Side-chain changes in a minibinder against a Bacillales protein-tyrosine phosphatase

The target phosphatase has the sequence: MKHVLFVCTGNTCRSPLAEALLLHKNEEEIEVRSAGVYAADGVPPSVETLEVLKEKNISYQETSNLLTKEMIDWADIVLTMTVSHKQAAAAMYPYAADRIYTLHEFALDDKGRDIMDPIGADTDVYRQTAAEIERLMDHAIPKIKSL

The starting binder, 77 residues long, has the sequence: GKKSKIKKIKEKLKKIIVKYKSKFHYKLKKEIWADRALLRKVKGTKEGKKVKKRIKILRSMMDEAEEIFVKLILLLA

Computed backbone of the complex, before any changes:
Amino acid sequence: MKHVLFVCTGNTCRSPLAEALLLHKNEEEIEVRSAGVYAADGVPPSVETLEVLKEKNISYQETSNLLTKEMIDWADIVLTMTVSHKQAAAAMYPYAADRIYTLHEFALDDKGRDIMDPIGADTDVYRQTAAEIERLMDHAIPKIKSL
Amino acid sequence: GKKSKIKKIKEKLKKIIVKYKSKFHYKLKKEIWADRALLRKVKGTKEGKKVKKRIKILRSMMDEAEEIFVKLILLLA
Repeated sequence: MKHVLFVCTGNTCRSPLAEALLLHKNEEEIEVRSAGVYAADGVPPSVETLEVLKEKNISYQETSNLLTKEMIDWADIVLTMTVSHKQAAAAMYPYAADRIYTLHEFALDDKGRDIMDPIGADTDVYRQTAAEIERLMDHAIPKIKSL
Repeated sequence: GKKSKIKKIKEKLKKIIVKYKSKFHYKLKKEIWADRALLRKVKGTKEGKKVKKRIKILRSMMDEAEEIFVKLILLLA
């Protein structure tokens, strides 16, 4: 059983998409959570995030969580949406730095690439973000299972 | 020791930075979500153009704040 933690800023746009999409793949060996480096607790995902998930017939009923030490300790791997998220999480939890990667870095060895925040844009931009995350997951899943 | 005191101060400052950044980020997010909801009602009008401009400004503020707060956290690493 591998524990995956997705991290973005507020845990309402990108990391809920990542969590929901990975759970939907129904990988028996993988458990998934998400959090935000700078999140308020208990905030529902953006309307656009929920619209994209509904289009994919994915049910998602979680609310936002601030990143905690307990979550970092639970995770076998921490996958951030951006380099800035990686840097902030590693600075806050330096003992875990060797388990913290951006999703692009982990999946494709692309250390400088971010998953851009779709906030403020229409649902089409959120669909593109979801597609980018899905493509990265196809490369990341075998690497997660081999941890 | 002097190093232990500095470590404790850095940890306290990191928590303060996270708290204020989280509040600021959520405040900007609420403004953007309200403007997205409004834009759905006024799309294609003069008011809709003003709402789009405001969303762009708020997004720019979020991006700039992200850069600033990352630099602050790294100074405490």

The site is built largely from target loops, which present T9 and T12, Y38 through S46, and D117 through D122. Neighboring helices add the acidic E48 and a patch running from S84 to M92. The binder meets this surface with two helices, using positions between 14 and 40 on helix 1 and between 55 and 74 on helix 2. All structures and effects on binding described here come from computation, not experiment. Every change is made in the binder, on the best design so far.

1. K14M with R59Y ranks far below the starting design. Binder K14, on helix 1, hydrogen-bonds to the backbone of target A91, while R59, on helix 2, bonds to the backbone of target D117 and I119. Methionine cannot donate such a bond, and tyrosine is a poor mimic of arginine. The variant cannot be placed reliably on the target, so the loss of these bonds is only an inference.

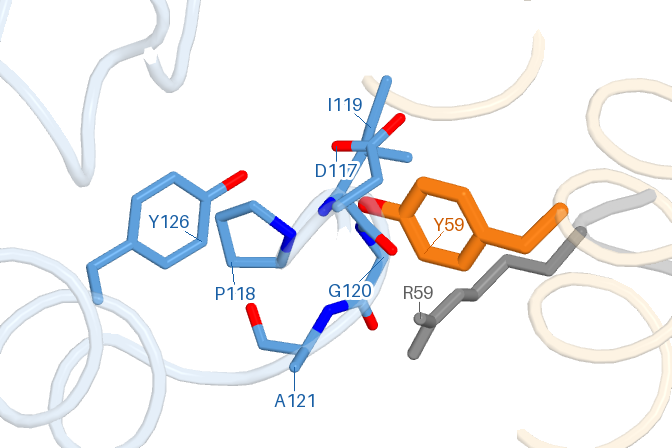
R59Y overlaid on the earlier pose near target D117 and I119, with the old side chain gray, the new one orange and target residues blue. Only one of the repeated predictions is pictured each time, with dashes for its possible hydrogen bonds; the text follows the consensus of the predictions, so the two can differ.

2. M62E with L74A is predicted to be strongly deleterious. In the starting design, these helix 2 residues rest against target I119 and Q87, respectively. No dependable complex emerges, but a charge beside isoleucine and a shortened side chain beside glutamine could each cost packing.

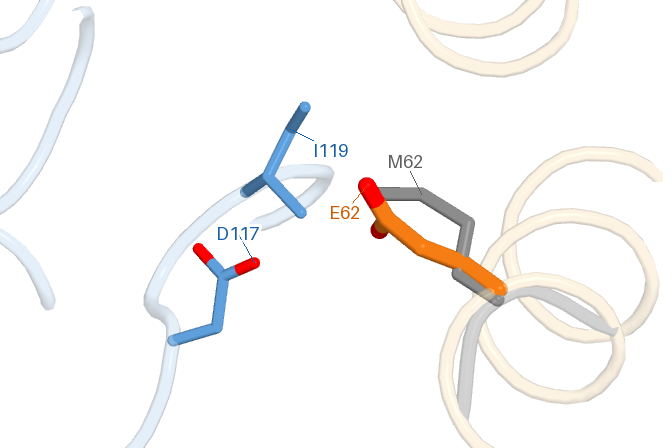
M62E overlaid on the earlier pose, beside target D117 and I119.

3. R40L with R59E is heavily disfavored by the calculation. Leucine cannot keep the salt bridge from binder R40 to target E48, and glutamate cannot donate the hydrogen bonds that R59 makes to the target backbone. Either loss may matter, although the variant's position is uncertain.

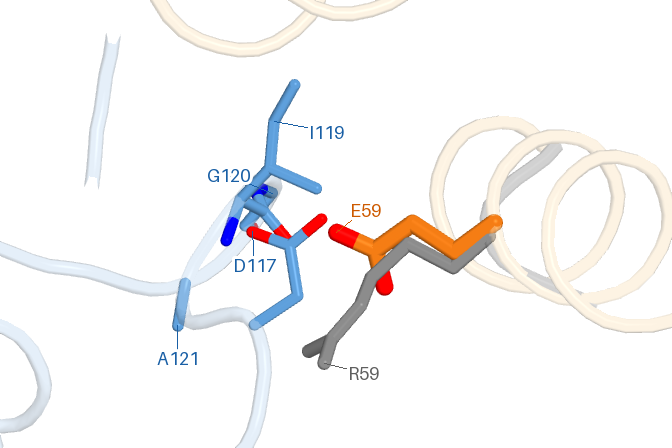
R59E superimposed on the earlier pose, near target D117, I119 and G120.

4. R59K with V70T is far superior by the score, and both changes are carried forward. K59 still lies against target I119 but gives up arginine's backbone bonds. Further along helix 2, T70 exchanges valine's contact with target S84 for a hydrogen bond to target Y38. Binder E66, I73 and A77 gain contacts with target T9, Y38 and A91, respectively. The new hydroxyl may help seat the helix, but neither change is tested alone.

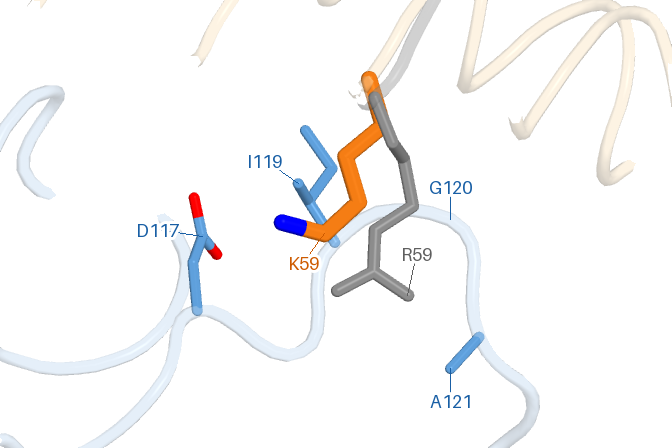
R59K beside target D117, I119, G120 and A121.

5. Y26Q with A77R ranks much lower than the best design so far. Binder Y26 covers target A40 and V43, and the binder's terminal A77 meets target A91. These small nonpolar partners probably suit polar replacements poorly, though there is no trustworthy model of the new complex.

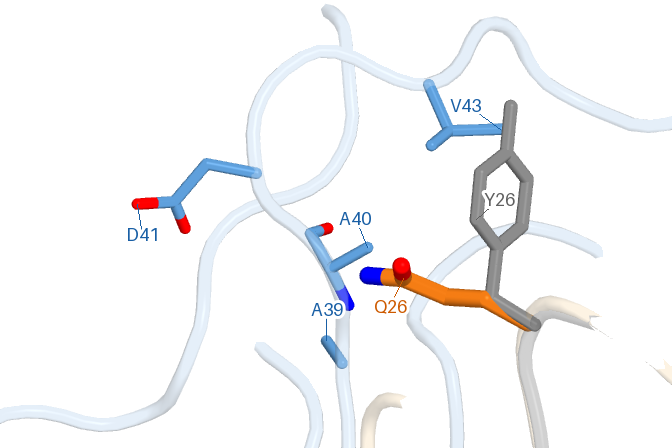
Y26Q overlaid on the earlier pose, near target A40 and V43.

6. S22G with W33R is markedly inferior by the score. On helix 1, glycine loses serine's hydrogen bond to the backbone of target A39 and only grazes Y38. R33 bonds to the backbone of target P44, but tryptophan's packing against T12, V43 and S46 disappears. Binder K29 and M62 also lose packing, while T70 gains a bond to target S84. The new bonds apparently cannot repay these losses, and glycine may also loosen the helix.

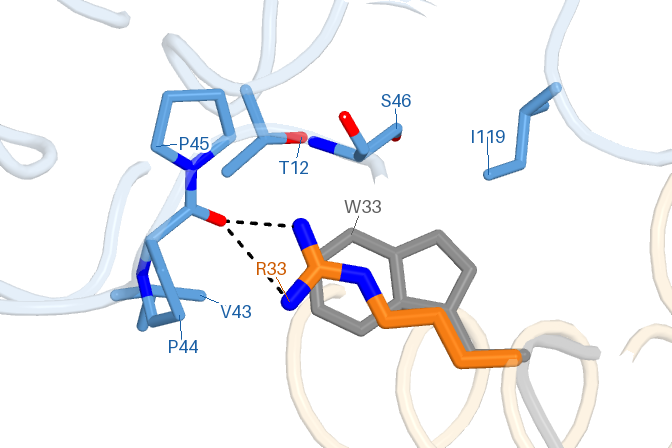
W33R among target T12, V43, P44 and S46.

7. K59R with E66Q is strongly disfavored. Binder K59 touches target I119, and E66 hydrogen-bonds to target T9 and H85 while lying against Y38. A neutral amide may serve those partners less well than a carboxylate. However, the variant has no reliable placement, and the restored arginine could also contribute.

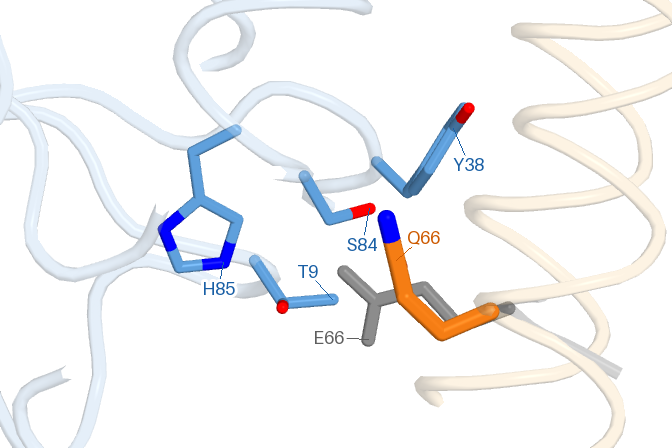
E66Q superimposed on the earlier pose, among target T9, Y38 and H85.

8. R36E with K59E is predicted to be highly deleterious. Binder R36 forms a salt bridge with target E48 and contacts G120 and D122, while K59 sits on target I119, close in sequence to D117. The calculation finds no convincing complex, plausibly because both new carboxylates face an acidic surface.

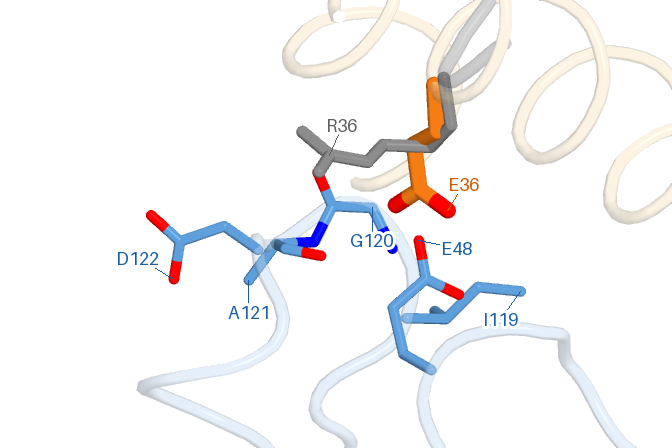
R36E overlaid on the earlier pose, near target E48, G120 and D122.

9. R40Y with I55L ranks far lower. Tyrosine removes the charge that pairs with target E48, and leucine alters the branching of a side chain fitted against target G120. With the new arrangement unresolved, the effects of charge and shape cannot be separated.

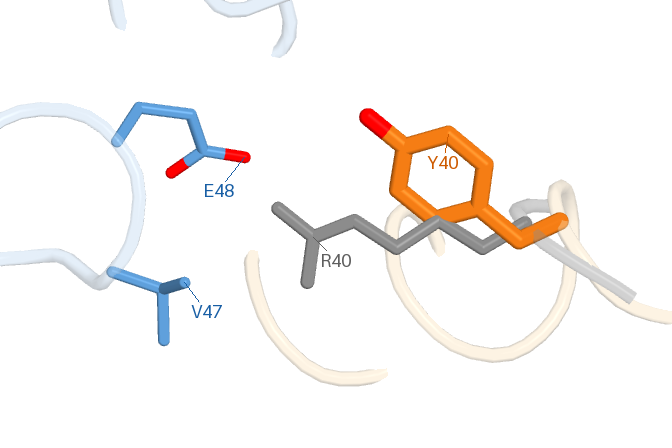
R40Y laid over the earlier pose, beside target V47 and E48.

10. I73L with L74V is predicted to be beneficial, and this becomes the best design so far. Near the end of helix 2, L73 keeps the contacts with target Y38 and M92 and adds A88. The smaller V74 only brushes target Q87 and A91. Binder T70 gains a backbone hydrogen bond with target Y38 and packing against A88, suggesting that the pair lets this end of the helix fit more closely.

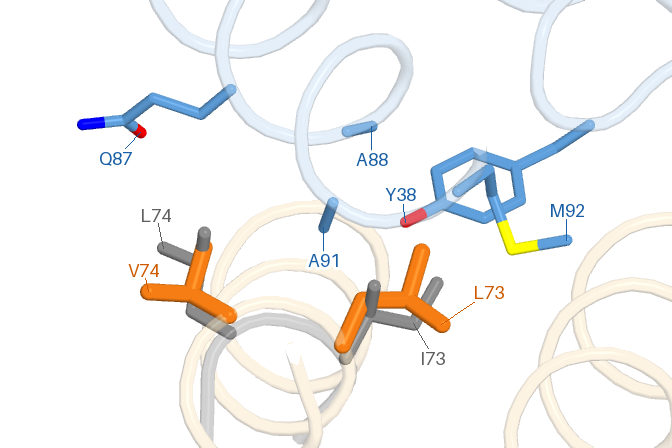
I73L and L74V against target Y38, Q87, A88, A91 and M92.

11. K29R with F69P is far inferior by the score. R29 keeps the hydrogen bond to target T12 and adds a salt bridge to D117, and P69 meets target Y38 more fully than phenylalanine does. Against these gains, position 29 no longer packs against T12, and binder M62 loses target I119. The contacts alone hardly explain so large a drop; proline may distort helix 2.

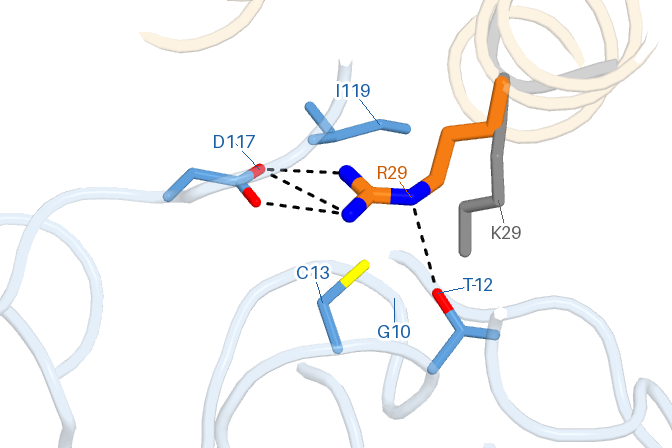
K29R near target T12, D117 and I119.

12. R40Q with F69I is sharply disfavored by the calculation. Neither new side chain holds a steady contact, so the salt bridge to target E48 and a light touch on Y38 are gone. Binder T70 also loses its backbone bond with target Y38, and L73 loses target A88. The cost may therefore be spread over both helices.

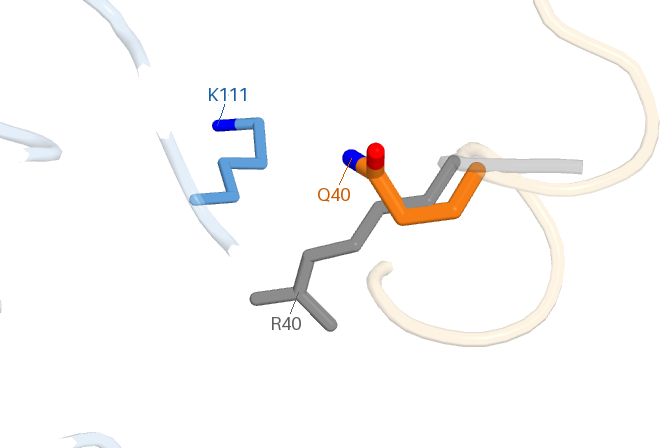
R40Q with target K111, the old binder laid onto the new pose.

13. T70V with V74L ranks much lower. Both changes restore starting residues, and the resulting complex is poorly defined. Valine lacks the hydroxyl that bonds to target Y38, which offers a likely explanation, although the larger leucine near target Q87 might also fit badly alongside binder L73.

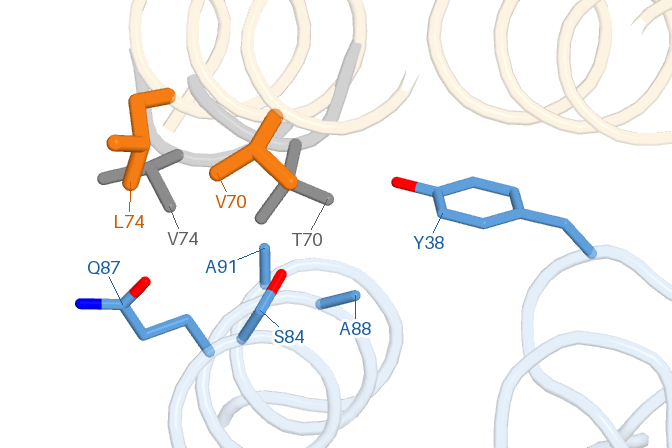
T70V and V74L overlaid on the earlier pose, near target Y38, Q87 and A88.

14. R40Q with F69N is predicted to be severely deleterious. Glutamine again cannot form the salt bridge to target E48. Binder F69 makes only slight contact with target Y38, but asparagine is a weak helix former and may carry its own cost. The modelled placement is too uncertain to distinguish these causes.

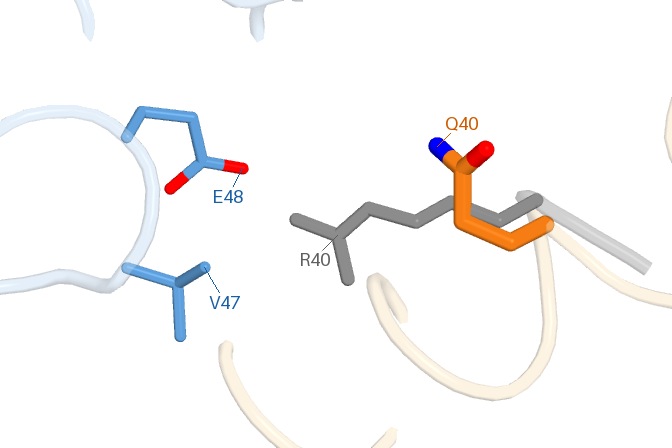
R40Q beside target V47 and E48.

15. H25Q with K29M is greatly inferior by the score. On helix 1, H25 lies against target T9, and K29 hydrogen-bonds to target T12 while touching I119. The changes remove a ring and an amino group together, and without a credible complex the drop cannot be assigned to either from this design alone.

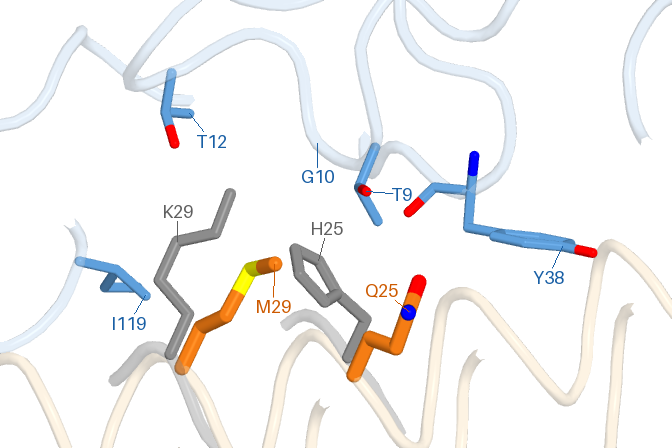
H25Q and K29M superimposed on the earlier pose, near target T9, T12 and I119.

16. Y26L with I32V is predicted to be about neutral and is not carried forward. L26 keeps target V43 but loses A40, and V32 still reaches target I119. Binder S22 and K59 gain hydrogen bonds to the backbone of target Y38 and I119, respectively. Smaller nonpolar residues seem to be tolerated here, perhaps helped by the added bonds.

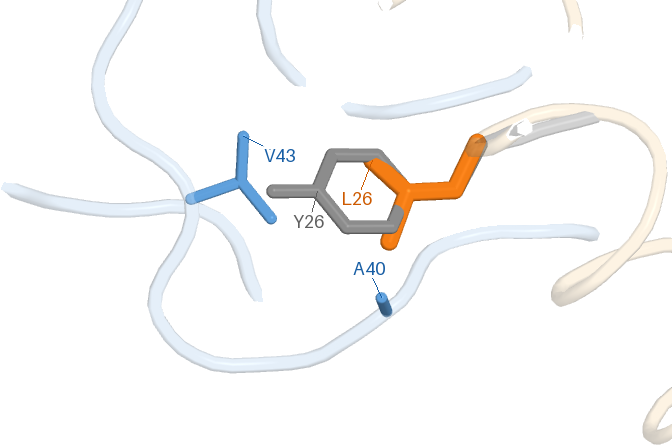
Y26L beside target A40 and V43.

17. K21M, K29M and M61E together are favored by the calculation, and all are kept. M21 retains the contact with target Y38, and M29 lies against target T12 and I119 without lysine's hydrogen bond. Methionine may suit these surfaces because it packs without burying a charge. Position 61 has no steady target contact before or after. The gain comes even though binder D63 approaches the like-charged target D117 and binder S22 loses its bond to target A39. Since K29M is acceptable here, H25Q becomes the likelier cause of the drop in design 15.

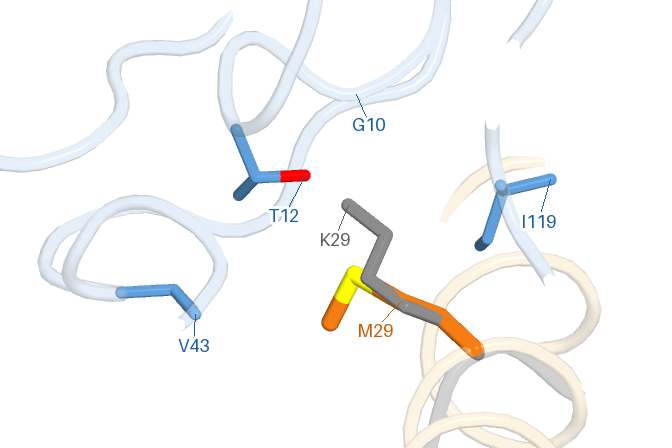
K29M among target G10, T12, V43 and I119.

Design 17 is the best overall and ranks far above the start, with a confidently predicted interface. It carries K21M, K29M, R59K, M61E, V70T, I73L and L74V.

Its sequence is: GKKSKIKKIKEKLKKIIVKYMSKFHYKLMKEIWADRALLRKVKGTKEGKKVKKRIKILKSEMDEAEEIFTKLLVLLA

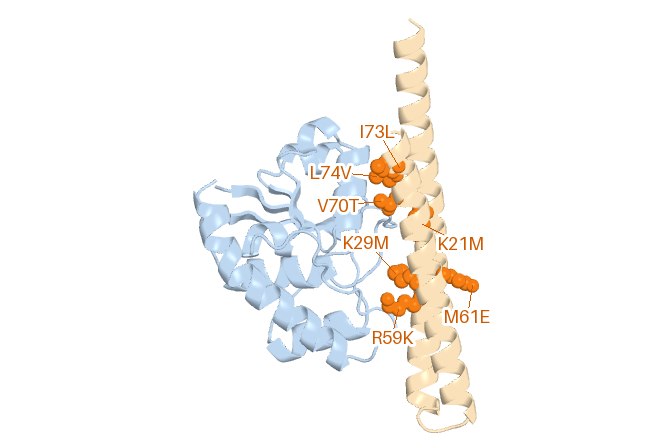
The final complex, with the target pale blue, the binder pale orange and side chains that differ from the start as orange spheres.

The predictions favor a binder that surrounds target Y38 and I119 with packing and adds well-placed polar contacts. Around Y38, they favor nonpolar side chains at binder positions 18, 21 and 73, serine at 22, a threonine hydroxyl at 70, and glutamate at 66, which also bonds to target T9. Leucine at 73 is favored together with the smaller valine at 74. Around I119, they favor nonpolar residues at 29, 32 and 62, with lysine at 59. Helix 1 fares best with histidine at 25 against target T9, tyrosine or leucine at 26 and tryptophan at 33 over target V43, and arginines at 36 and 40 paired with target E48.

The calculation disfavors designs that put acidic residues at binder positions 36, 59 or 62, remove the charge at 40 or the hydroxyl at 70, replace the rings at 26 or 33 with flexible polar side chains, or introduce glycine or proline into the helices. Because every design combines changes, each of these preferences is an inference about a residue in the company of others.